# Fitting a nanobody to a YbaB/EbfC family protein

A lone tryptophan sits in a loop at the site we are studying, beside a helix that carries both positive and negative charges. It belongs to our target, a YbaB/EbfC family nucleoid-associated protein from Microbacterium.

Target sequence: MPMTLETDTLAALEAARTRVREQTERARTAARDAARMSEDVRTLTRTAHSPGGEVSVTAQASGVVEGVELSPRAREWDVAALSRLLTDTIREAQRSASYAAVERMTDSLGDGSPLVADIRDRVAAQYGTDPRTELR

Starting nanobody: EVQLVESGGGLVQPGGSLRLSCAASDYTDNLYTAGWYRQAPGKGREFVAAISSFGSTRYADSVKGRFTISRDNSKNTVYLQMNSLRAEDTAVYYCAAKPYTNRDTVYWGQGTQVTVSS

A model of the two together, with the target as the first chain:
Amino acid sequence: MPMTLETDTLAALEAARTRVREQTERARTAARDAARMSEDVRTLTRTAHSPGGEVSVTAQASGVVEGVELSPRAREWDVAALSRLLTDTIREAQRSASYAAVERMTDSLGDGSPLVADIRDRVAAQYGTDPRTELR
Amino acid sequence: EVQLVESGGGLVQPGGSLRLSCAASDYTDNLYTAGWYRQAPGKGREFVAAISSFGSTRYADSVKGRFTISRDNSKNTVYLQMNSLRAEDTAVYYCAAKPYTNRDTVYWGQGTQVTVSS
Repeated sequence: MPMTLETDTLAALEAARTRVREQTERARTAARDAARMSEDVRTLTRTAHSPGGEVSVTAQASGVVEGVELSPRAREWDVAALSRLLTDTIREAQRSASYAAVERMTDSLGDGSPLVADIRDRVAAQYGTDPRTELR
Repeated sequence: EVQLVESGGGLVQPGGSLRLSCAASDYTDNLYTAGWYRQAPGKGREFVAAISSFGSTRYADSVKGRFTISRDNSKNTVYLQMNSLRAEDTAVYYCAAKPYTNRDTVYWGQGTQVTVSS
């Protein structure tokens, strides 16, 4: 079917404009999903309990401590020892929340995602070595 | 002061299993860190495994996959499950711990003999 050069050019231009529009909309959707994901993982919380139940700490994956609760058994502890236990319980809550955030991102983005791998590596670097397993 | 008492050592054939126990006899709701070292004849004392109050663990490369450290905080007791034992695991095994009341000091048990012999 013969078409004019002008008609062929206009059709090609319209097809290119449609492709750009579709790519732009996919990028906007991905950006909104990433922003929602970032907020979801930042506000994830976990509660850690000391082994004897003396201390409970709730922390966000961001590191924000939302709360600390002490039971009456905490009164039985030497203050310096209780301070160390509280510090350990805070770290445990933060660690637990951080790994929960990685799990949430893995579920949403897939285990093969480069973003998930990068965040997993960062969390492992921060929490992978526990100084509480050092004897000497 | 923390006193540590090991038990569970003995003679076992290669490929066998033993479970060591370490009880803190007169003290405390929690140990900050607890673990096991071993010393073979003519060698220095070497790290085997450690566990935190929250259950985090660390192992020497030579025992990974064969040994499992665990603890029961209600009994203030630490365990070492040793599977797939080899002749080179023959040693005196020492319990070591740091309590929350003095985490700068390592307390040691008296040791328990493990012998792996065909």

Numbering runs sequentially along each chain, with no antibody scheme. Every structure and change in binding here is predicted, and none is measured. Each trial alters the template, meaning the best design so far.

## Trial 1: D29E/F54L

Is D29E/F54L an improvement on the starting template?

Prediction: No, a step backward, so the template stays.

The binder's Asp29 in CDR1 pairs with target Arg73, while its Phe54 in CDR2 lies against target Ser50, Pro51, Asp88, Thr89, Glu92 and Arg132. The variant finds no reliable pose. Leucine may cover that broad patch poorly, but the two swaps cannot be separated.

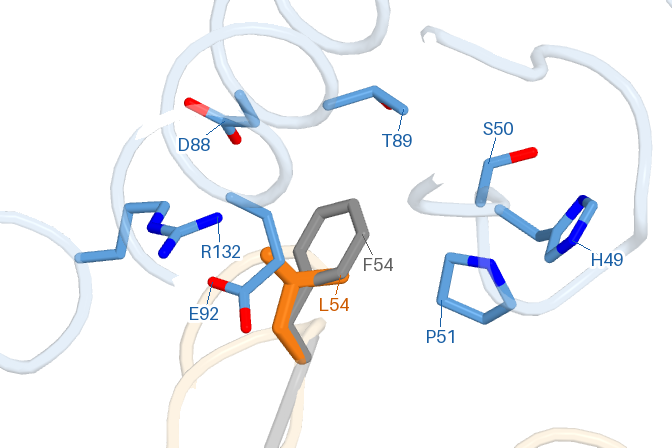
F54L overlaid on the earlier pose near target Pro51, Asp88 and Glu92, with the old side chain gray, the new one orange and target residues blue. Each close-up shows one of several predicted models, with close polar atoms joined by dashes; the discussion ignores those that don't recur across predictions.

## Trial 2: R58S

In which direction, if any, does R58S move binding?

Prediction: Upward. Binding improves, and this becomes the template.

The binder's Arg58 in CDR2 makes a salt bridge with target Glu134 and a hydrogen bond to the target's Thr133 backbone. Serine gives up both and rests on target Pro131. The pose shifts: binder Thr33 gains target Pro131 and Glu134 but loses a backbone bond to Arg132, and binder Tyr32 leaves target Asp88 and Arg132. A shorter side chain may let this stretch settle more comfortably.

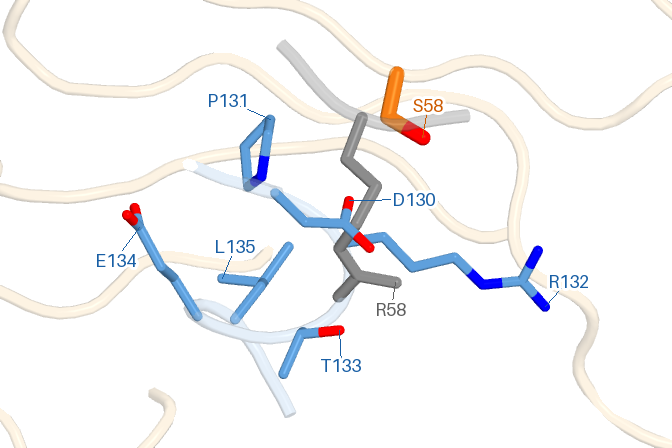
R58S beside the target stretch from Asp130 to Leu135.

## Trial 3: T33V/S56T

Should we prioritize T33V/S56T when choosing binders to make?

Prediction: Yes, binding rises, and both swaps carry forward.

In CDR1, Val33 keeps threonine's contacts with target Pro131, Glu134 and Leu135, minus the hydrogen bond to Glu134. In CDR2, Thr56 trades serine's bond to target Thr129 for contact with Pro131. Binder Ser58 and Tyr100 gain hydrogen bonds to target Asp130 and Asp88, respectively. Added methyl groups plausibly suit proline and leucine, though neither swap is tested alone.

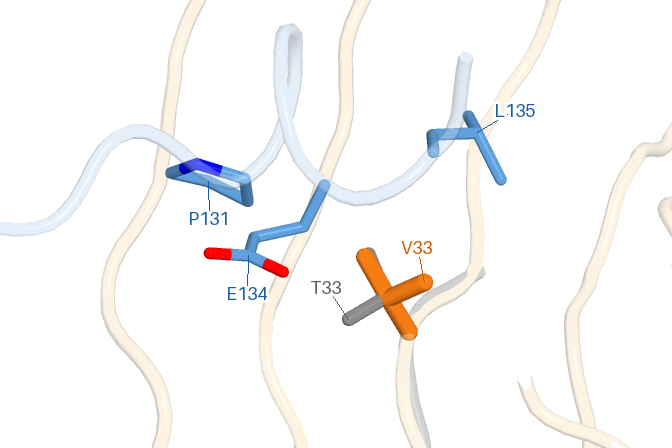
T33V with target Pro131, Glu134 and Leu135.

## Trial 4: V33W

Is binding gained or reduced with V33W?

Prediction: Greatly reduced. We keep the template.

The binder's Val33 nestles against target Pro131, Glu134 and Leu135; with tryptophan, no dependable pose emerges. Both are hydrophobic, so the likely problem is room for the large double ring.

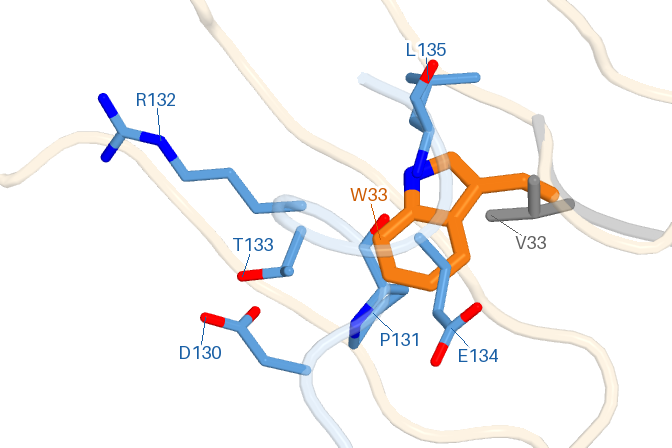
V33W overlaid on the earlier pose, beside target Asp130 through Leu135.

## Trial 5: T101S

Does T101S give better affinity than the template has?

Prediction: No, about equal affinity, and it is not adopted.

The binder's Thr101 in CDR3 only grazes target Ala81 and Arg84. Ser101 makes a backbone hydrogen bond to that arginine, and binder Asp29 reaches target Trp77. New contacts need not add up to an advantage.

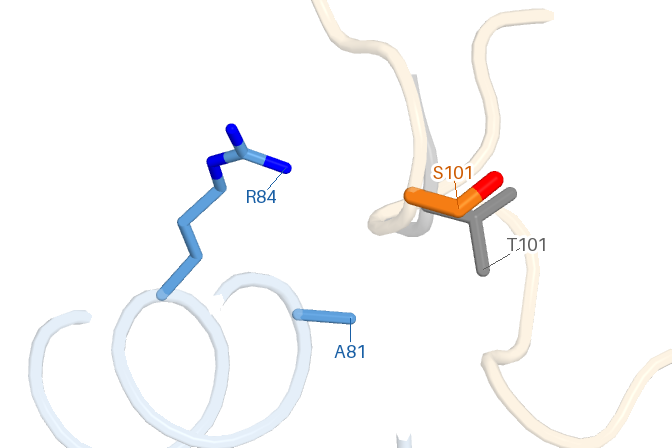
T101S near target Ala81 and Arg84.

## Trial 6: A34V/V106L

Does A34V/V106L give the target a stronger partner?

Prediction: No, an equivalent one. The template stands.

Binder positions 34 in CDR1 and 106 in CDR3 merely brush target Leu135, before and after. A faint contact from 106 to target Arg136 goes, as does binder Ala96's packing on Leu135. The extra bulk apparently finds little to grip.

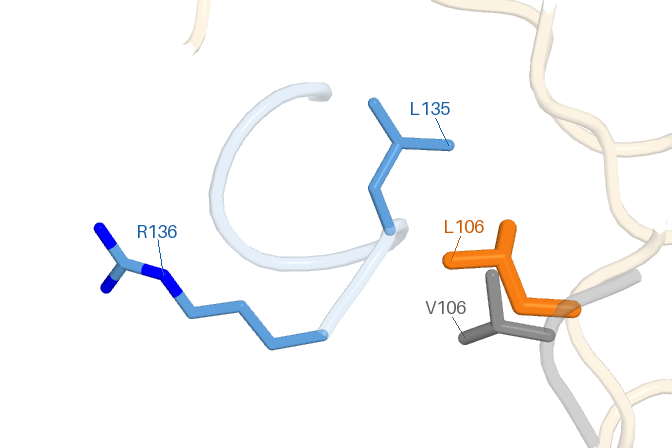
V106L near target Leu135 and Arg136.

## Trial 7: G35E/R103K/V106N

Would G35E/R103K/V106N improve on the template?

Prediction: No, a large step backward, and we discard it.

In the template, CDR3's Arg103 lies on target Arg84 and forms a salt bridge with Asp88, while binder Gly35 and Val106 skim target Leu135. The variant has no trustworthy pose. Placing a charge and a polar amide near leucine could be costly, but lysine may also share the blame.

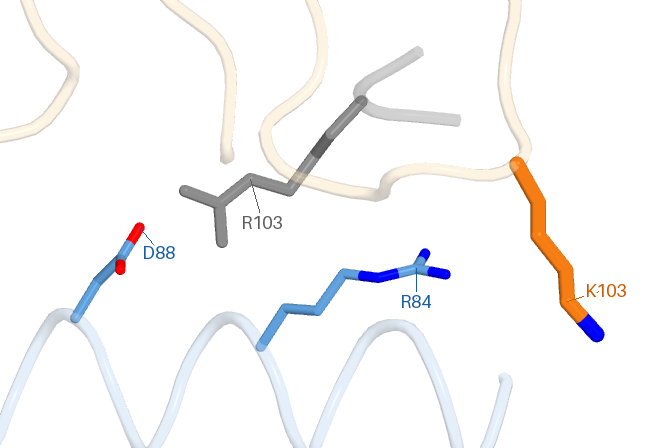
R103K overlaid on the earlier pose, with target Arg84 and Asp88.

## Trial 8: D29S/N30R

Which way, if either, does binding go with D29S/N30R?

Prediction: Neither way, so the template is unchanged.

CDR1 position 29 has no lasting contact with either side chain. Binder Arg30 keeps asparagine's contact with target Trp77 and adds salt bridges to target Glu54 and Glu76. It also approaches the target's positive Arg73, so repulsion may offset the attraction.

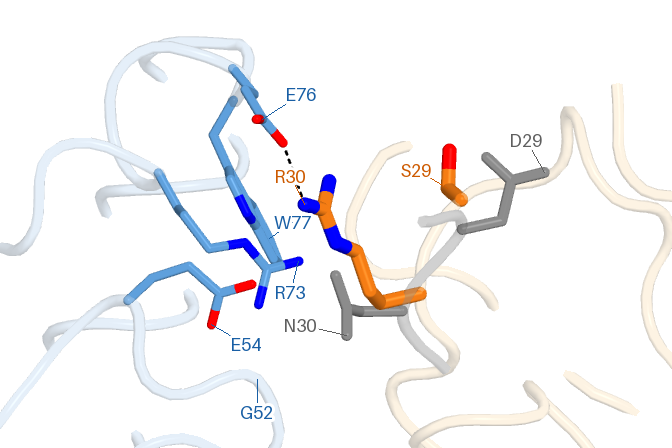
N30R and D29S among target Glu54, Arg73, Glu76 and Trp77.

## Trial 9: T28I/D29S/T101S

Does T28I/D29S/T101S deserve priority among binders to make?

Prediction: Yes, binding rises. All three swaps enter the template.

Binder Ser29 now touches target Pro51, and framework Asn73 trades packing on that proline for a hydrogen bond to its backbone. Binder position 28 still has no steady contact, and 101 still grazes target Ala81 and Arg84. D29S and T101S have each appeared in a neutral trial, so the contacts do not single out a cause.

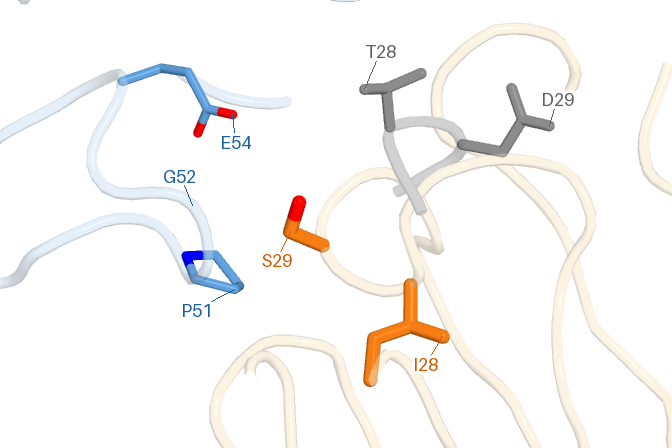
D29S and T28I near target Pro51, Gly52 and Glu54, with the old binder overlaid on the new pose.

## Trial 10: S58T

Do we gain or lose binding with S58T?

Prediction: Neither; it is essentially unchanged, and serine stays.

Binder Thr58 preserves serine's hydrogen bond to target Asp130 and its contact with Pro131, and also reaches Arg132. Either small hydroxyl side chain seems to serve.

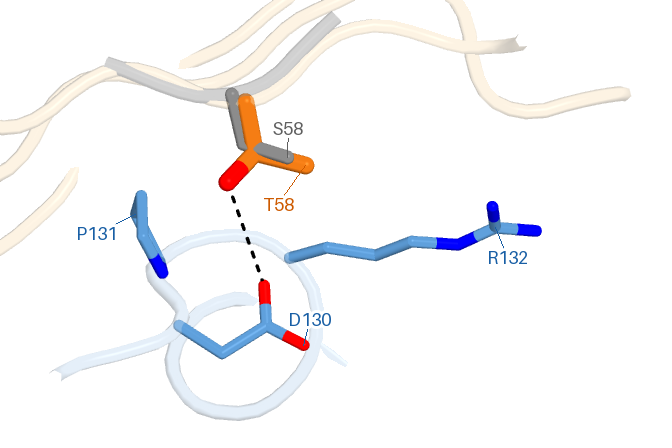
S58T with target Asp130, Pro131 and Arg132.

## Trial 11: N30D/A50P/S101A

Does N30D/A50P/S101A offer better affinity than the template?

Prediction: No, poorer affinity. None of these swaps is kept.

Binder Asp30 loses asparagine's contact with target Trp77 and sits near the like-charged target Glu54. In CDR2, Pro50 extends alanine's contact with target Pro131 to Arg132 and Leu135, but binder Val33 loses Pro131. Binder position 101 remains marginal. Repulsion or a distorted CDR2 could explain the decline.

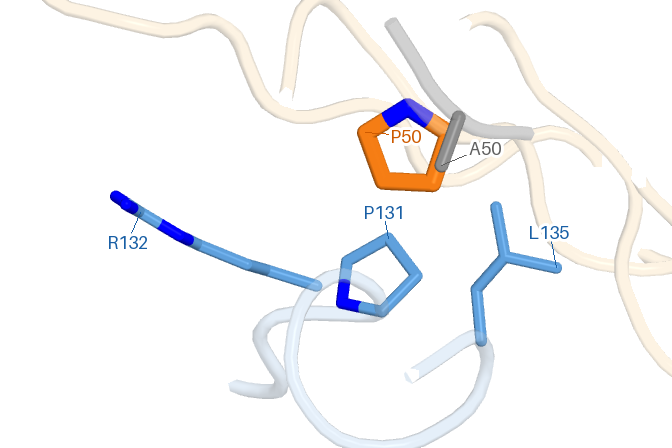
A50P against target Pro131, Arg132 and Leu135.

## Trial 12: F54V/R103Y

Would the target find a stronger partner in F54V/R103Y?

Prediction: No, a much weaker one. We hold on to the template.

The binder's Phe54 spans target Ser50, Pro51, Asp88, Thr89 and Glu92; valine reaches only Glu92. Binder Tyr103 scarcely meets target Arg84, where arginine packs. Binder Asn30 and Thr56 also lose target Trp77 and Pro131, respectively. Together with trial 1, this suggests the phenyl ring matters, though neither trial isolates it.

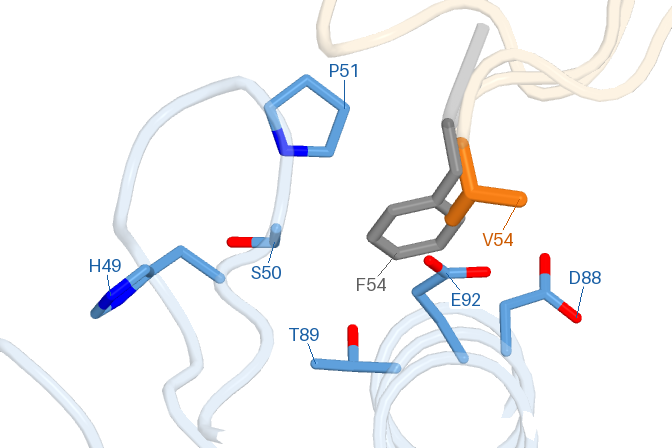
F54V with target Ser50, Pro51, Asp88, Thr89 and Glu92.

## Trial 13: S29L/G35Y

Is S29L/G35Y an advance on the template?

Prediction: No, a long step backward, and it is set aside.

The template's Ser29 touches target Pro51, and its Gly35 lies at the edge of target Leu135. With both enlarged, no convincing pose appears. Glycine may leave space that tyrosine fills, although crowding by the new leucine is also possible.

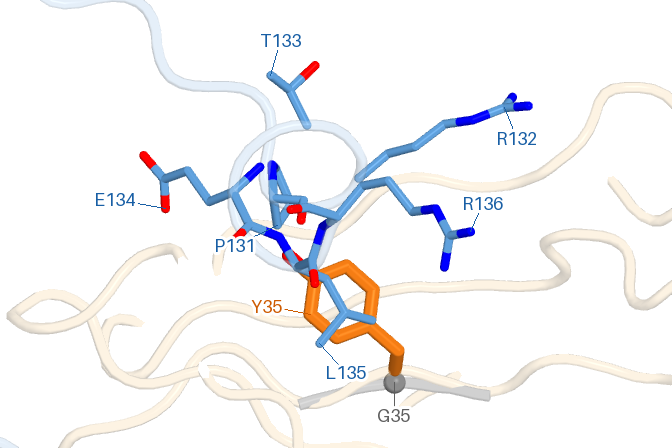
G35Y overlaid on the earlier pose, beside target Pro131 through Arg136.

## Trial 14: V33A/A34V

In which direction, if any, does V33A/A34V take binding?

Prediction: Downward. Binding deteriorates, so the template remains.

Binder Ala33 keeps target Leu135 but loses valine's contacts with Pro131 and Glu134, while binder position 34 still just brushes Leu135. Binder Thr56 and Ala96 also lose their packing. Since A34V was tolerated in trial 6, alanine at 33 is the likelier cause, probably because it is too small.

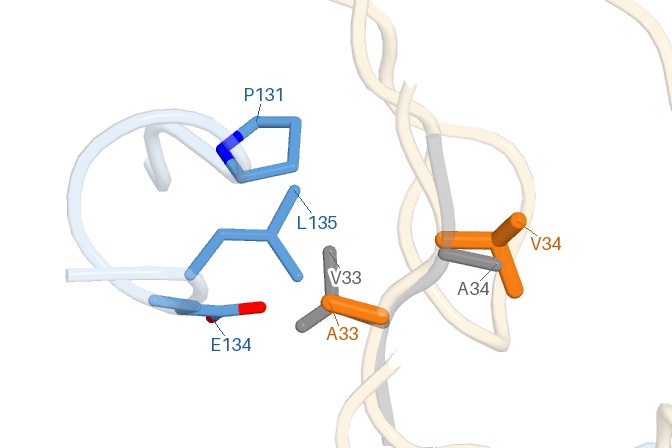
V33A and A34V near target Pro131, Glu134 and Leu135.

## Trial 15: Y32F/G35R/Y100Q

Should Y32F/G35R/Y100Q be a priority to make?

Prediction: No, binding falls sharply, and the template is retained.

In the template, CDR1's Tyr32 hydrogen-bonds to target Glu134, and CDR3's Tyr100 lies across target Trp77, Ala81, Arg84, Leu85 and Asp88. The variant adopts another pose: Gln100 has no stable contact, Phe32 meets target Arg104 and Asp107, and Arg35, replacing glycine, pairs with target Asp111. Any of the swaps might dislodge the original arrangement.

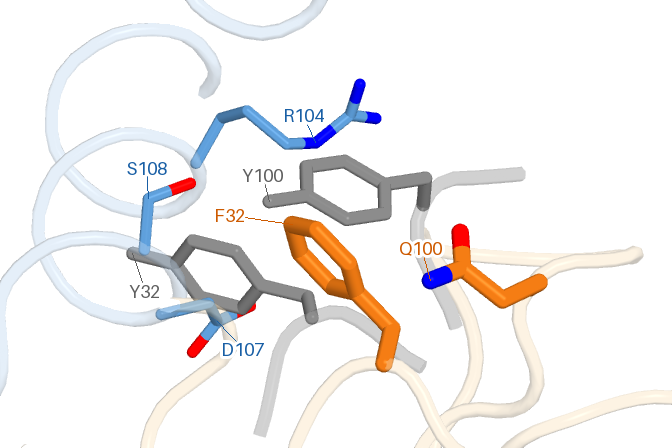
Y100Q and Y32F with target Arg104, Asp107 and Ser108, the old binder overlaid on the new pose.

## What this target wants from a binder

The best design comes from trial 9 and carries T28I/D29S/T33V/S56T/R58S/T101S. It is predicted to bind far better than the start, with a confidently modelled interface.

Final nanobody: EVQLVESGGGLVQPGGSLRLSCAASDYISNLYVAGWYRQAPGKGREFVAAISSFGTTSYADSVKGRFTISRDNSKNTVYLQMNSLRAEDTAVYYCAAKPYSNRDTVYWGQGTQVTVSS

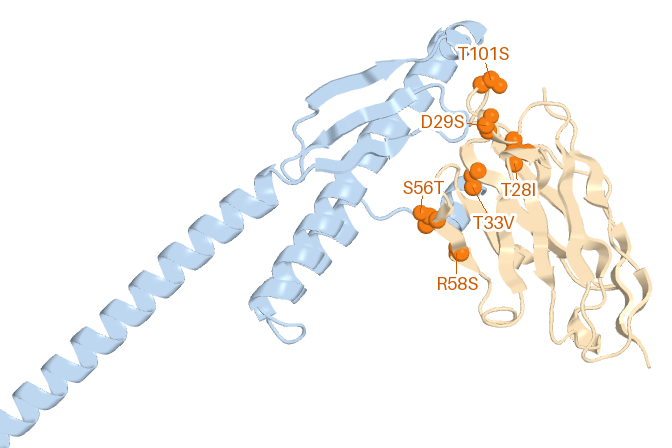
The final complex, with the target pale blue, the binder pale orange and side chains that differ from the start as orange spheres.

The predictions favor keeping two broad aromatic contacts. Binder Phe54 bridges the target's Pro51 loop and its helix around Thr89. Binder Tyr100 reaches from target Trp77 to Asp88, hydrogen-bonding to Asp88 and, through its backbone, to Arg84. Both are only ever replaced alongside other swaps, so their importance is inferred.

Along target Asp130 to Arg136, the predictions favor compact side chains: valine at binder position 33, threonine at 56, and serine or threonine at 58. Binder Tyr32 and Lys98 add hydrogen bonds to that stretch.

They argue against tryptophan at binder position 33, probably alanine there too, and arginine at 58. Gly35 is best left alone, since every variant that enlarges it fares much worse, though always with other swaps present. Finally, a salt bridge is no guarantee of better predicted binding here: one trial improves while giving one up, and another adds them to no benefit.